# Reshaping a nanobody against a phage tail protein

The target is a phage tail protein from Enterobacterales.

Target sequence: MNYKTTCGPYTIDLSSADGWARINGVKPETQKITPIGTGGSTNREPDNVKMEWMVDTDQPGRWVGLEYIKRNGKAILNAQWLQASMNAPRQYATYDCVKVK

Starting nanobody, numbered sequentially along its chain: EVQLVESGGGLVQPGGSLTLSCAASGFTFSDYNMAWYRQAPGKKRELVAGVLDNGLTKYMDSVKGRFTISRDNAKNSVYLQMNSLRAEDTAVYYCAAQKRYSDSPDYWGQGTLVTVSS

Here is the predicted structure of the unmutated complex.
Amino acid sequence: MNYKTTCGPYTIDLSSADGWARINGVKPETQKITPIGTGGSTNREPDNVKMEWMVDTDQPGRWVGLEYIKRNGKAILNAQWLQASMNAPRQYATYDCVKVK
Amino acid sequence: EVQLVESGGGLVQPGGSLTLSCAASGFTFSDYNMAWYRQAPGKKRELVAGVLDNGLTKYMDSVKGRFTISRDNAKNSVYLQMNSLRAEDTAVYYCAAQKRYSDSPDYWGQGTLVTVSS
């Protein structure tokens, strides 16, 4: 599909033919896609779907789990972080997502 | 009382394999992200592999393709299958549990030693 959205500091691009998202231009190593509710994604746009990834952060040894939820045309991105440090700056966030035209 | 009990460490030759196990009790296991960390002498503790409460996994670059993390929520256990072991994998390995919104791991095991040597 040819679809791009921004959610806080993340740009999620679903335009690649391989079926994998690009998160800030980077292909994640893991992707889980789960249909939710009634209705579904079209060839042009996701809908009623949850998409989940784990990706690197800009801090070595710190990873972020991302949960994109689009329900009836409205989308959010939840983020959680995994690391050993006691001084992590943010451990959970939710962002509204806006389609990129 | 929360417990994380690691097992399966030992001495192994380069190229060998080990399976680490971590048995958890005292908390709702399925609500936690689980991870393996390691600390070699003179080095900082580093995140080796993690499995989120949603089942997604991630690995540090140096172990990708060689290590596999898995969890069994019915047995309250997390595992690390370590294949093609190298001398640089020598470390104390720690199991850790971290709630989705915690700042850092909430619980740690006491560790199990893995030595990779000829």

All structures and binding outcomes here are computed predictions, with no experimental measurements behind them.

## The CDR2 edge

What does K58R, an exchange of one positive side chain for another in the binder's CDR2, do to the starting design?

Prediction: Binding is greatly diminished. The binder's K58 forms salt bridges with target E29 and D56 and lies against M54, V55, D56 and W63. With arginine, the nanobody cannot be placed reliably on the target. Charge alone seems insufficient, perhaps because arginine's broad, flat tip fits differently from lysine's compact one.

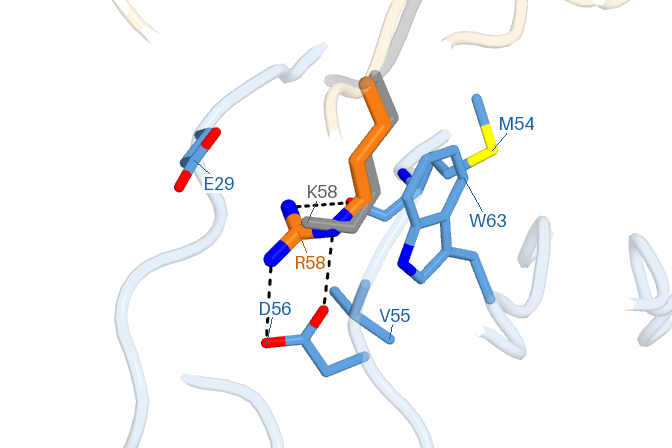
K58R with target E29, M54, V55, D56 and W63, showing the old side chain in gray, the new one in orange and target residues in blue. Throughout, dashed lines are the polar contacts of just the one model drawn; a bond that most other predictions lack is treated as absent in the text.

How does an aromatic ring fare nearby in CDR2, with L56Y?

Prediction: This replacement is expected to diminish binding sharply. The original leucine rests against target K32, E52 and W53, where it can meet the nonpolar portions even of charged residues. The tyrosine variant has no dependable bound arrangement, and its longer, rigid side chain may be hard to accommodate.

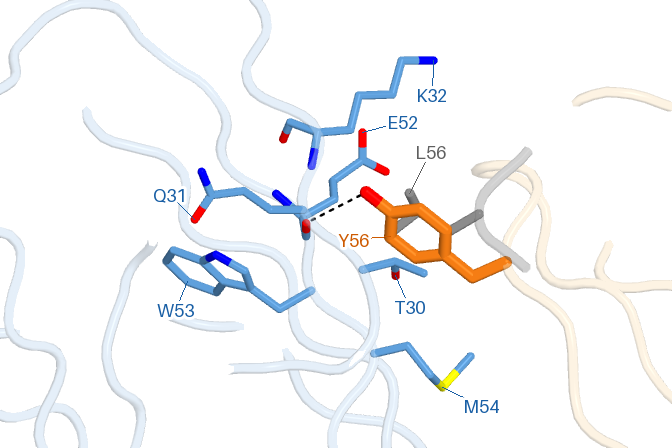
L56Y among target T30, Q31, K32, E52, W53 and M54.

And L56I, which exchanges that leucine for its isomer?

Prediction: Here too, modelled binding is much diminished, and the way the binder sits becomes uncertain. Isoleucine matches leucine in size and greasiness but branches closer to the backbone. Taken with tyrosine, it suggests that the target surface around K32, E52 and W53 favors leucine's particular shape.

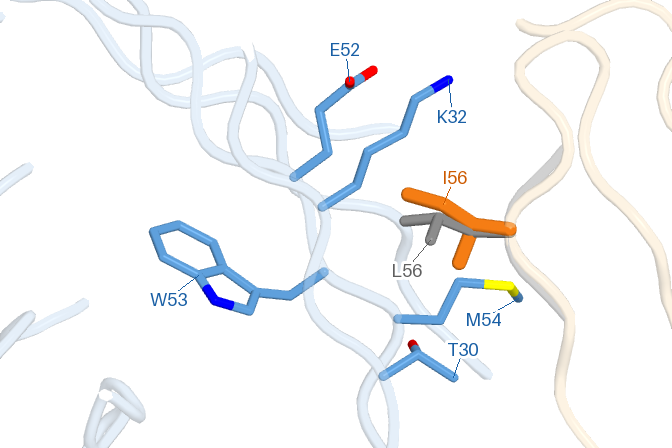
L56I, overlaid on the earlier design's pose, with target T30, K32, E52, W53 and M54.

What if K58A shortens the CDR2 lysine to a methyl group?

Prediction: Alanine diminishes computed binding by a wide margin. No convincing complex emerges. A methyl group cannot pair with target E29 or D56 and offers little surface to M54 or W63, so losing both charge and reach is a likely cause.

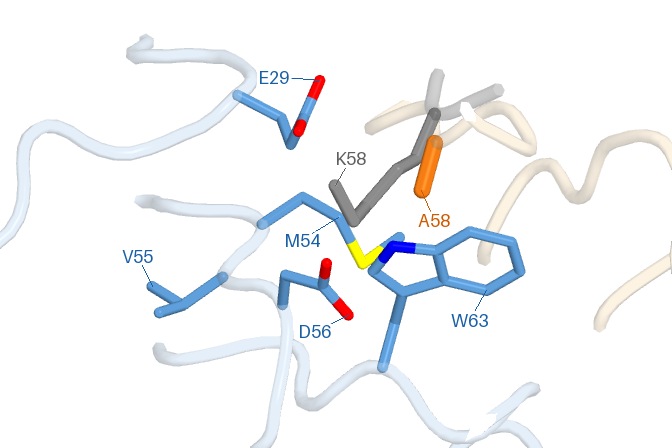
K58A beside target E29, M54, V55, D56 and W63.

Between these positions lies the binder's T57. What comes of T57I?

Prediction: Binding is predicted to diminish steeply. Threonine only grazes target T30 and M54, yet the isoleucine variant finds no reliable placement. Such faint contacts do not explain the result, though threonine might help position its neighbors L56 and K58. The starting design remains the baseline, the best design so far.

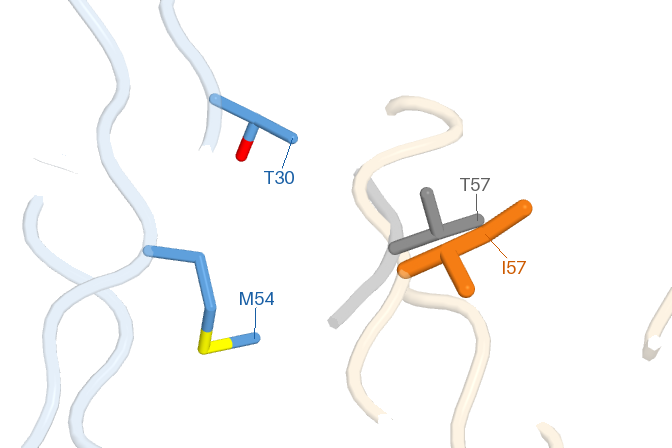
T57I near target T30 and M54.

## CDR3 and CDR2 across the target's strands

Moving to the binder's CDR3, what happens when P105K puts lysine in place of proline?

Prediction: The replacement is predicted to boost binding. Proline just brushes target Q83, and lysine has no lasting contact of its own, but the interface shifts elsewhere. Binder Q98 now leans on target Q80, the backbone of binder K99 hydrogen-bonds to that same glutamine, and binder R100 gains a salt bridge to target E52. Meanwhile, binder N33 loses its hydrogen bond to Q80, and binder Y37 and Q98 part from target A84 and L82, respectively.

Proline restricts the backbone, so removing it may let the loop settle more favorably. P105K joins the baseline.

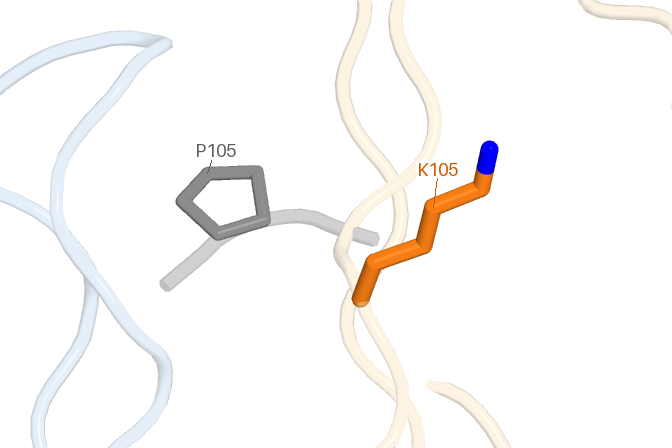
P105K, with the old binder overlaid on the new pose and no target residue near enough to draw.

On this baseline, what is the effect of K58G, which removes the CDR2 side chain entirely?

Prediction: Glycine greatly diminishes expected binding and leaves the complex poorly defined. It has nothing to replace lysine's salt bridges or its contact with the target patch around M54 and W63. Arginine, alanine and glycine together suggest that this site needs lysine's combination of charge, length and slenderness.

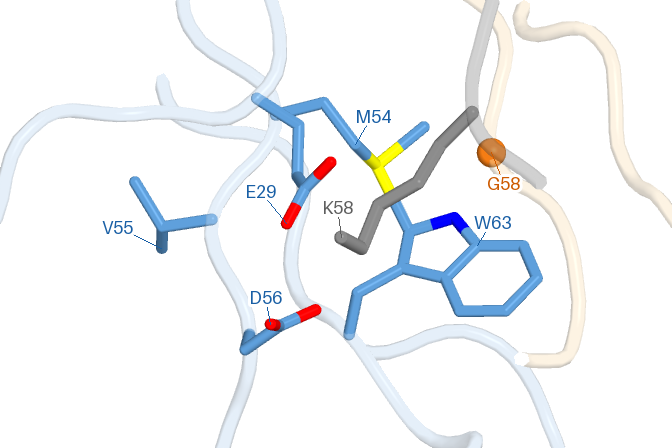
K58G with target E29, M54, V55, D56 and W63.

Suppose S102W exchanges a small CDR3 serine for tryptophan. Which way does binding move?

Prediction: It is strongly diminished. Serine makes only glancing contact with target R90 and Y92, and the tryptophan variant yields no trustworthy bound structure. The large ring may crowd the target or distort the loop. Light contact need not mean that there is room to fill.

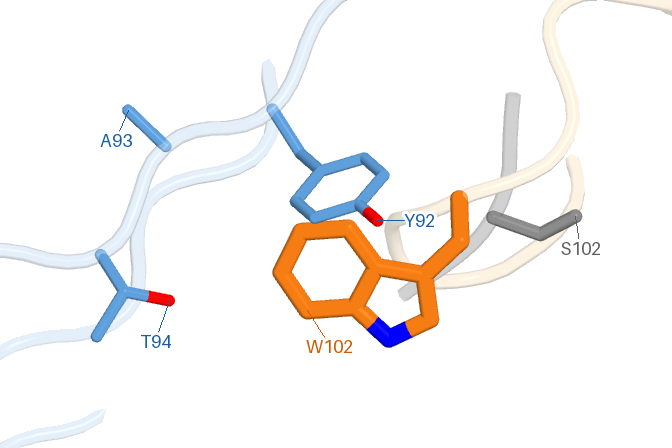
S102W, overlaid on the earlier design's pose, with target Y92, A93 and T94.

What about K99L, which trades a positive charge in CDR3 for a nonpolar side chain?

Prediction: A boost in binding is expected. The lysine's backbone hydrogen bond to target Q80 gives way to a faint touch from leucine. Binder R100 also loses its salt bridge to target E52, while binder D106 and W108 lose contact with target Q83 and S85, respectively.

These losses do not account for the gain. Leucine might suit the loop's own structure better, but that is conjecture. The baseline becomes K99L/P105K.

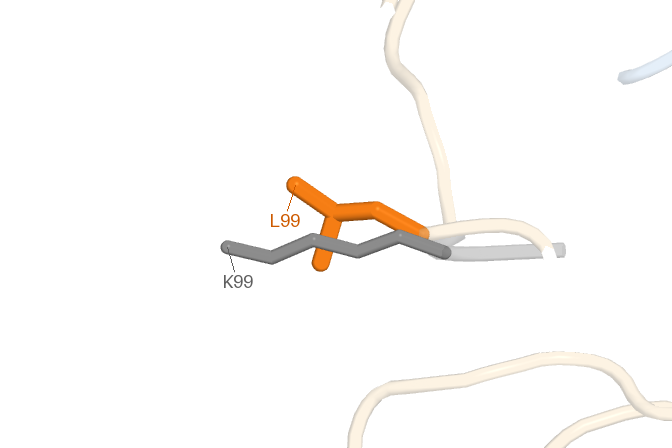
K99L, with no target residue close enough to be drawn.

How does the design respond when Y101F takes the hydroxyl off a CDR3 tyrosine?

Prediction: Computed binding diminishes sharply. Tyrosine hydrogen-bonds to target E67 and nestles against E67, N78, Q80 and Y92. Phenylalanine keeps much of that seat, including the backbone hydrogen bond to Q80, and also meets A79. However, it loses the bond to E67 and the contact with Y92. The hydroxyl probably both satisfies a polar partner and holds the ring in position.

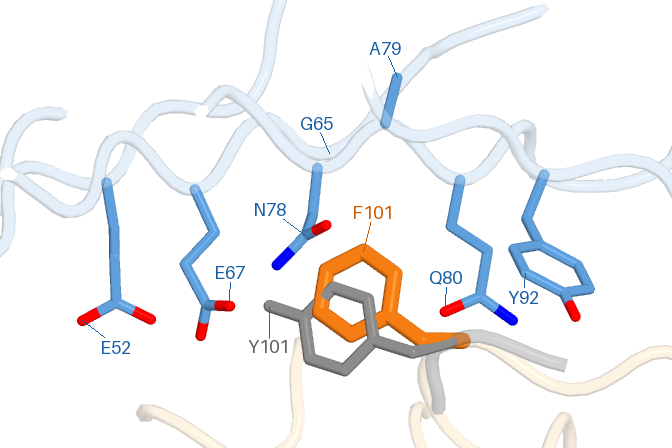
Y101F among target E52, G65, E67, N78, A79, Q80 and Y92.

Back in CDR2, what does N54H achieve by turning an amide into an imidazole ring?

Prediction: It is predicted to diminish binding greatly. Asparagine touches and hydrogen-bonds to target E52, while its backbone bonds to target K32. Histidine preserves all of this and adds a hydrogen bond to target K50, so the contacts leave the loss unexplained. An extra hydrogen bond in a model does not guarantee a better design.

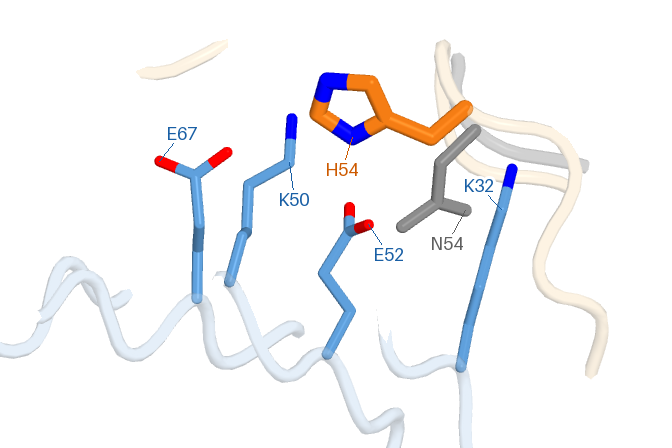
N54H beside target K32, K50, E52 and E67.

What follows if D103Q makes an acidic CDR3 residue neutral and a little longer?

Prediction: Much diminished binding is the computed result. Aspartate only skims target Q91 and Y92, whereas glutamine settles against Y92. The backbone of binder L99 also gains a hydrogen bond to target Q80, and binder W108 reaches target S85. These gains offer no reason for the decline. Aspartate may matter for the loop's shape or charge balance, and the baseline keeps it.

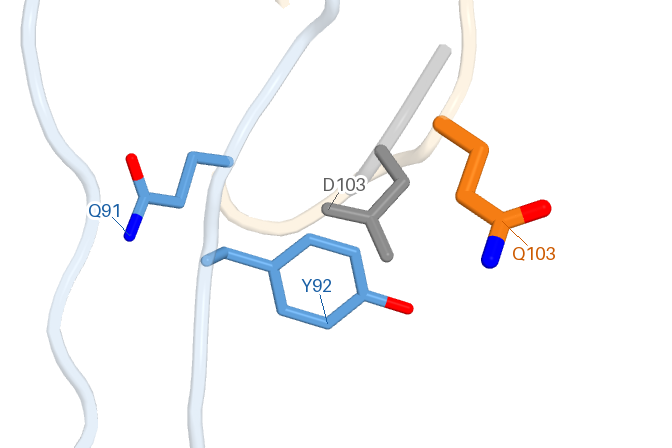
D103Q near target Q91 and Y92.

## CDR1 and the neighboring CDR2 positions

What happens in CDR1 when N33W replaces a small polar side chain with tryptophan?

Prediction: Tryptophan boosts modelled binding. In the baseline, asparagine hardly reaches target Q80, but the new ring lies across G65, Q80 and L82. Because glycine has no side chain, target G65 plausibly leaves room for a broad ring, with L82 supplying a nonpolar neighbor.

Binder N54 also gains contact with target K32, and binder Q98 hydrogen-bonds to the backbone of target Q83. Binder D53 comes near the similarly charged target E52, a possible cost that appears to be outweighed. The baseline is now N33W/K99L/P105K.

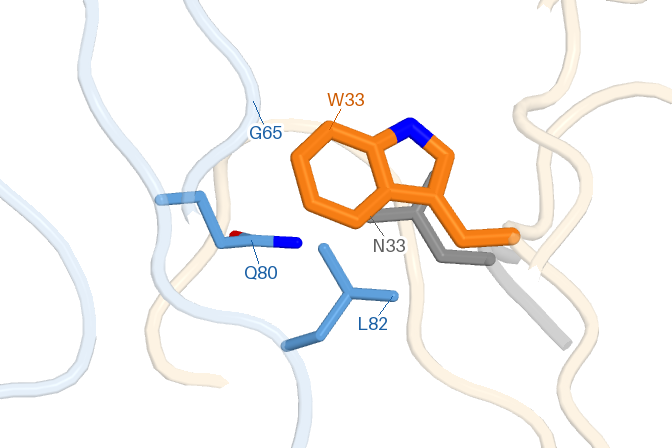
N33W with target G65, Q80 and L82.

With that tryptophan in place, how does the nonpolar CDR2 replacement N54L fare?

Prediction: Leucine is expected to diminish binding. It still touches target K32, but asparagine's backbone hydrogen bond to K32 and its interactions with target E52 disappear. Binder R100 loses the salt bridge to E52 that it has in this baseline, while binder D106 gains one with target R90. Leucine's side chain cannot donate a hydrogen bond, which may make it a poor neighbor for E52.

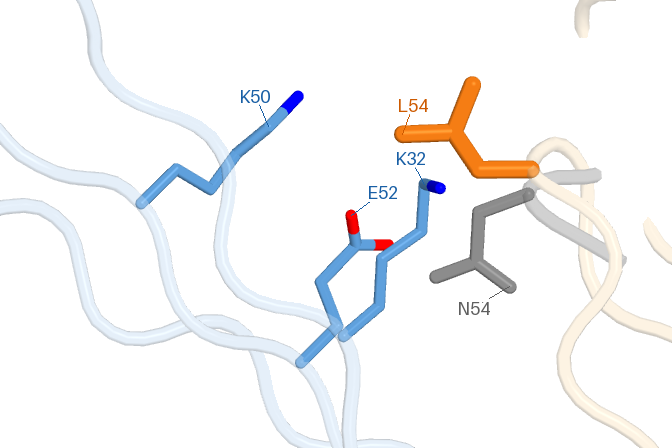
N54L near target K32, K50 and E52.

And what does N54H do when the baseline includes W33?

Prediction: Binding is again diminished, though less severely than in the earlier trial. This time histidine merely rests against target K32, without asparagine's hydrogen bonds to K32 and E52. Since histidine falls short both with and without those bonds, and leucine does too, the site seems to favor asparagine's small size and geometry as well as its polarity.

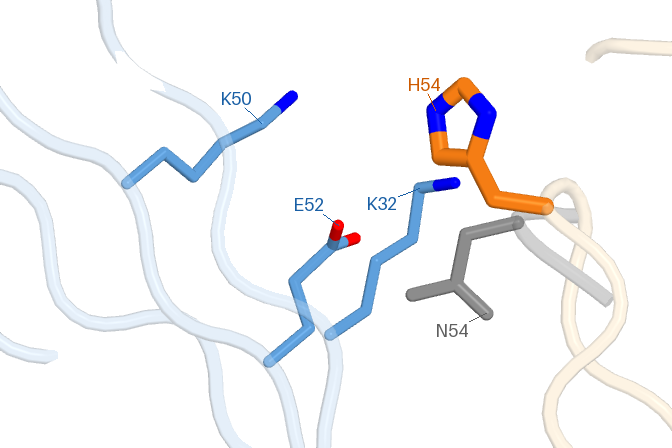
N54H with target K32, K50 and E52.

What is the result of enlarging a nonpolar CDR2 side chain through L52F?

Prediction: The larger residue diminishes predicted binding. Leucine sits against target M54, and phenylalanine extends to L82 as well. Binder W33, Y37 and R45 gain contacts with target M54, S85 and M86, respectively. But binder N54 loses its hold on target K32 and its hydrogen bond to E52. The ring may displace CDR2, adding surface contact at the expense of well-placed polar bonds. Leucine stays.

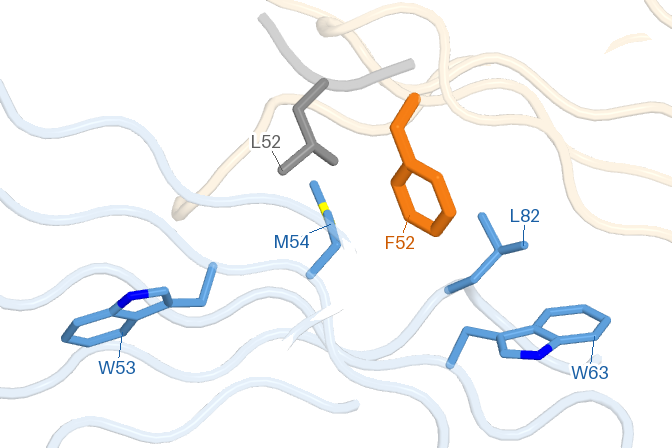
L52F among target W53, M54, W63 and L82.

## The base of CDR3

What does Y107F do by removing the hydroxyl from another of the binder's CDR3 tyrosines?

Prediction: Binding is expected to stay about the same. Neither tyrosine nor phenylalanine holds a persistent contact with the target here. The same chemical change is costly at binder position 101, probably because that hydroxyl has a partner across the interface. The baseline retains Y107.

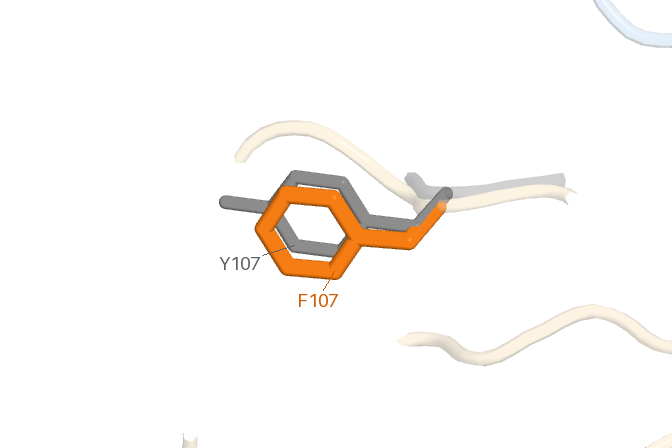
Y107F, with no target residue near enough to appear.

## The whole interface

The best design overall is N33W/K99L/P105K, a combination predicted to boost binding greatly over the starting nanobody, and its interface is modelled with confidence.

Final sequence: EVQLVESGGGLVQPGGSLTLSCAASGFTFSDYWMAWYRQAPGKKRELVAGVLDNGLTKYMDSVKGRFTISRDNAKNSVYLQMNSLRAEDTAVYYCAAQLRYSDSKDYWGQGTLVTVSS

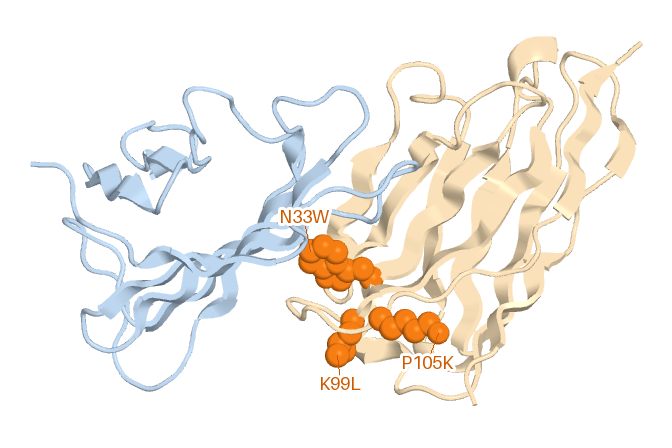
The whole final complex, with the target in pale blue, the binder in pale orange and the side chains changed by N33W/K99L/P105K as orange spheres.

So what does this target want from a binder? In CDR1, the predictions favor a broad aromatic side chain at position 33, covering target G65, Q80 and L82. In CDR2, they favor the original residues: leucine at 52 against target M54, a small amide at 54 bonding to target E52, leucine at 56 beside target W53, threonine at 57, and lysine at 58 pairing with target D56.

In CDR3, they favor tyrosine with its hydroxyl at 101. In the final model it lies against target G65 to E67, N78 to Q80 and Y92, and hydrogen-bonds to the backbone of L66. Leucine at 99 and lysine in place of proline at 105 are also preferred, possibly through loop shape.

Other modelled contacts come from positions that no trial changes. Binder R100 pairs with target E52 and E67, and binder Q98 bonds to the target backbone at W81 and Q83. From the framework, Y37 meets target Q83, L47 covers target W63 and L82, and K64 pairs with target E29.

The predictions argue against reshaping the CDR2 side chains, even conservatively, and against removing the hydroxyl at binder position 101, placing tryptophan at 102 or exchanging aspartate for glutamine at 103. They favor added bulk over target G65, with the surrounding hydrogen bonds and close fits preserved.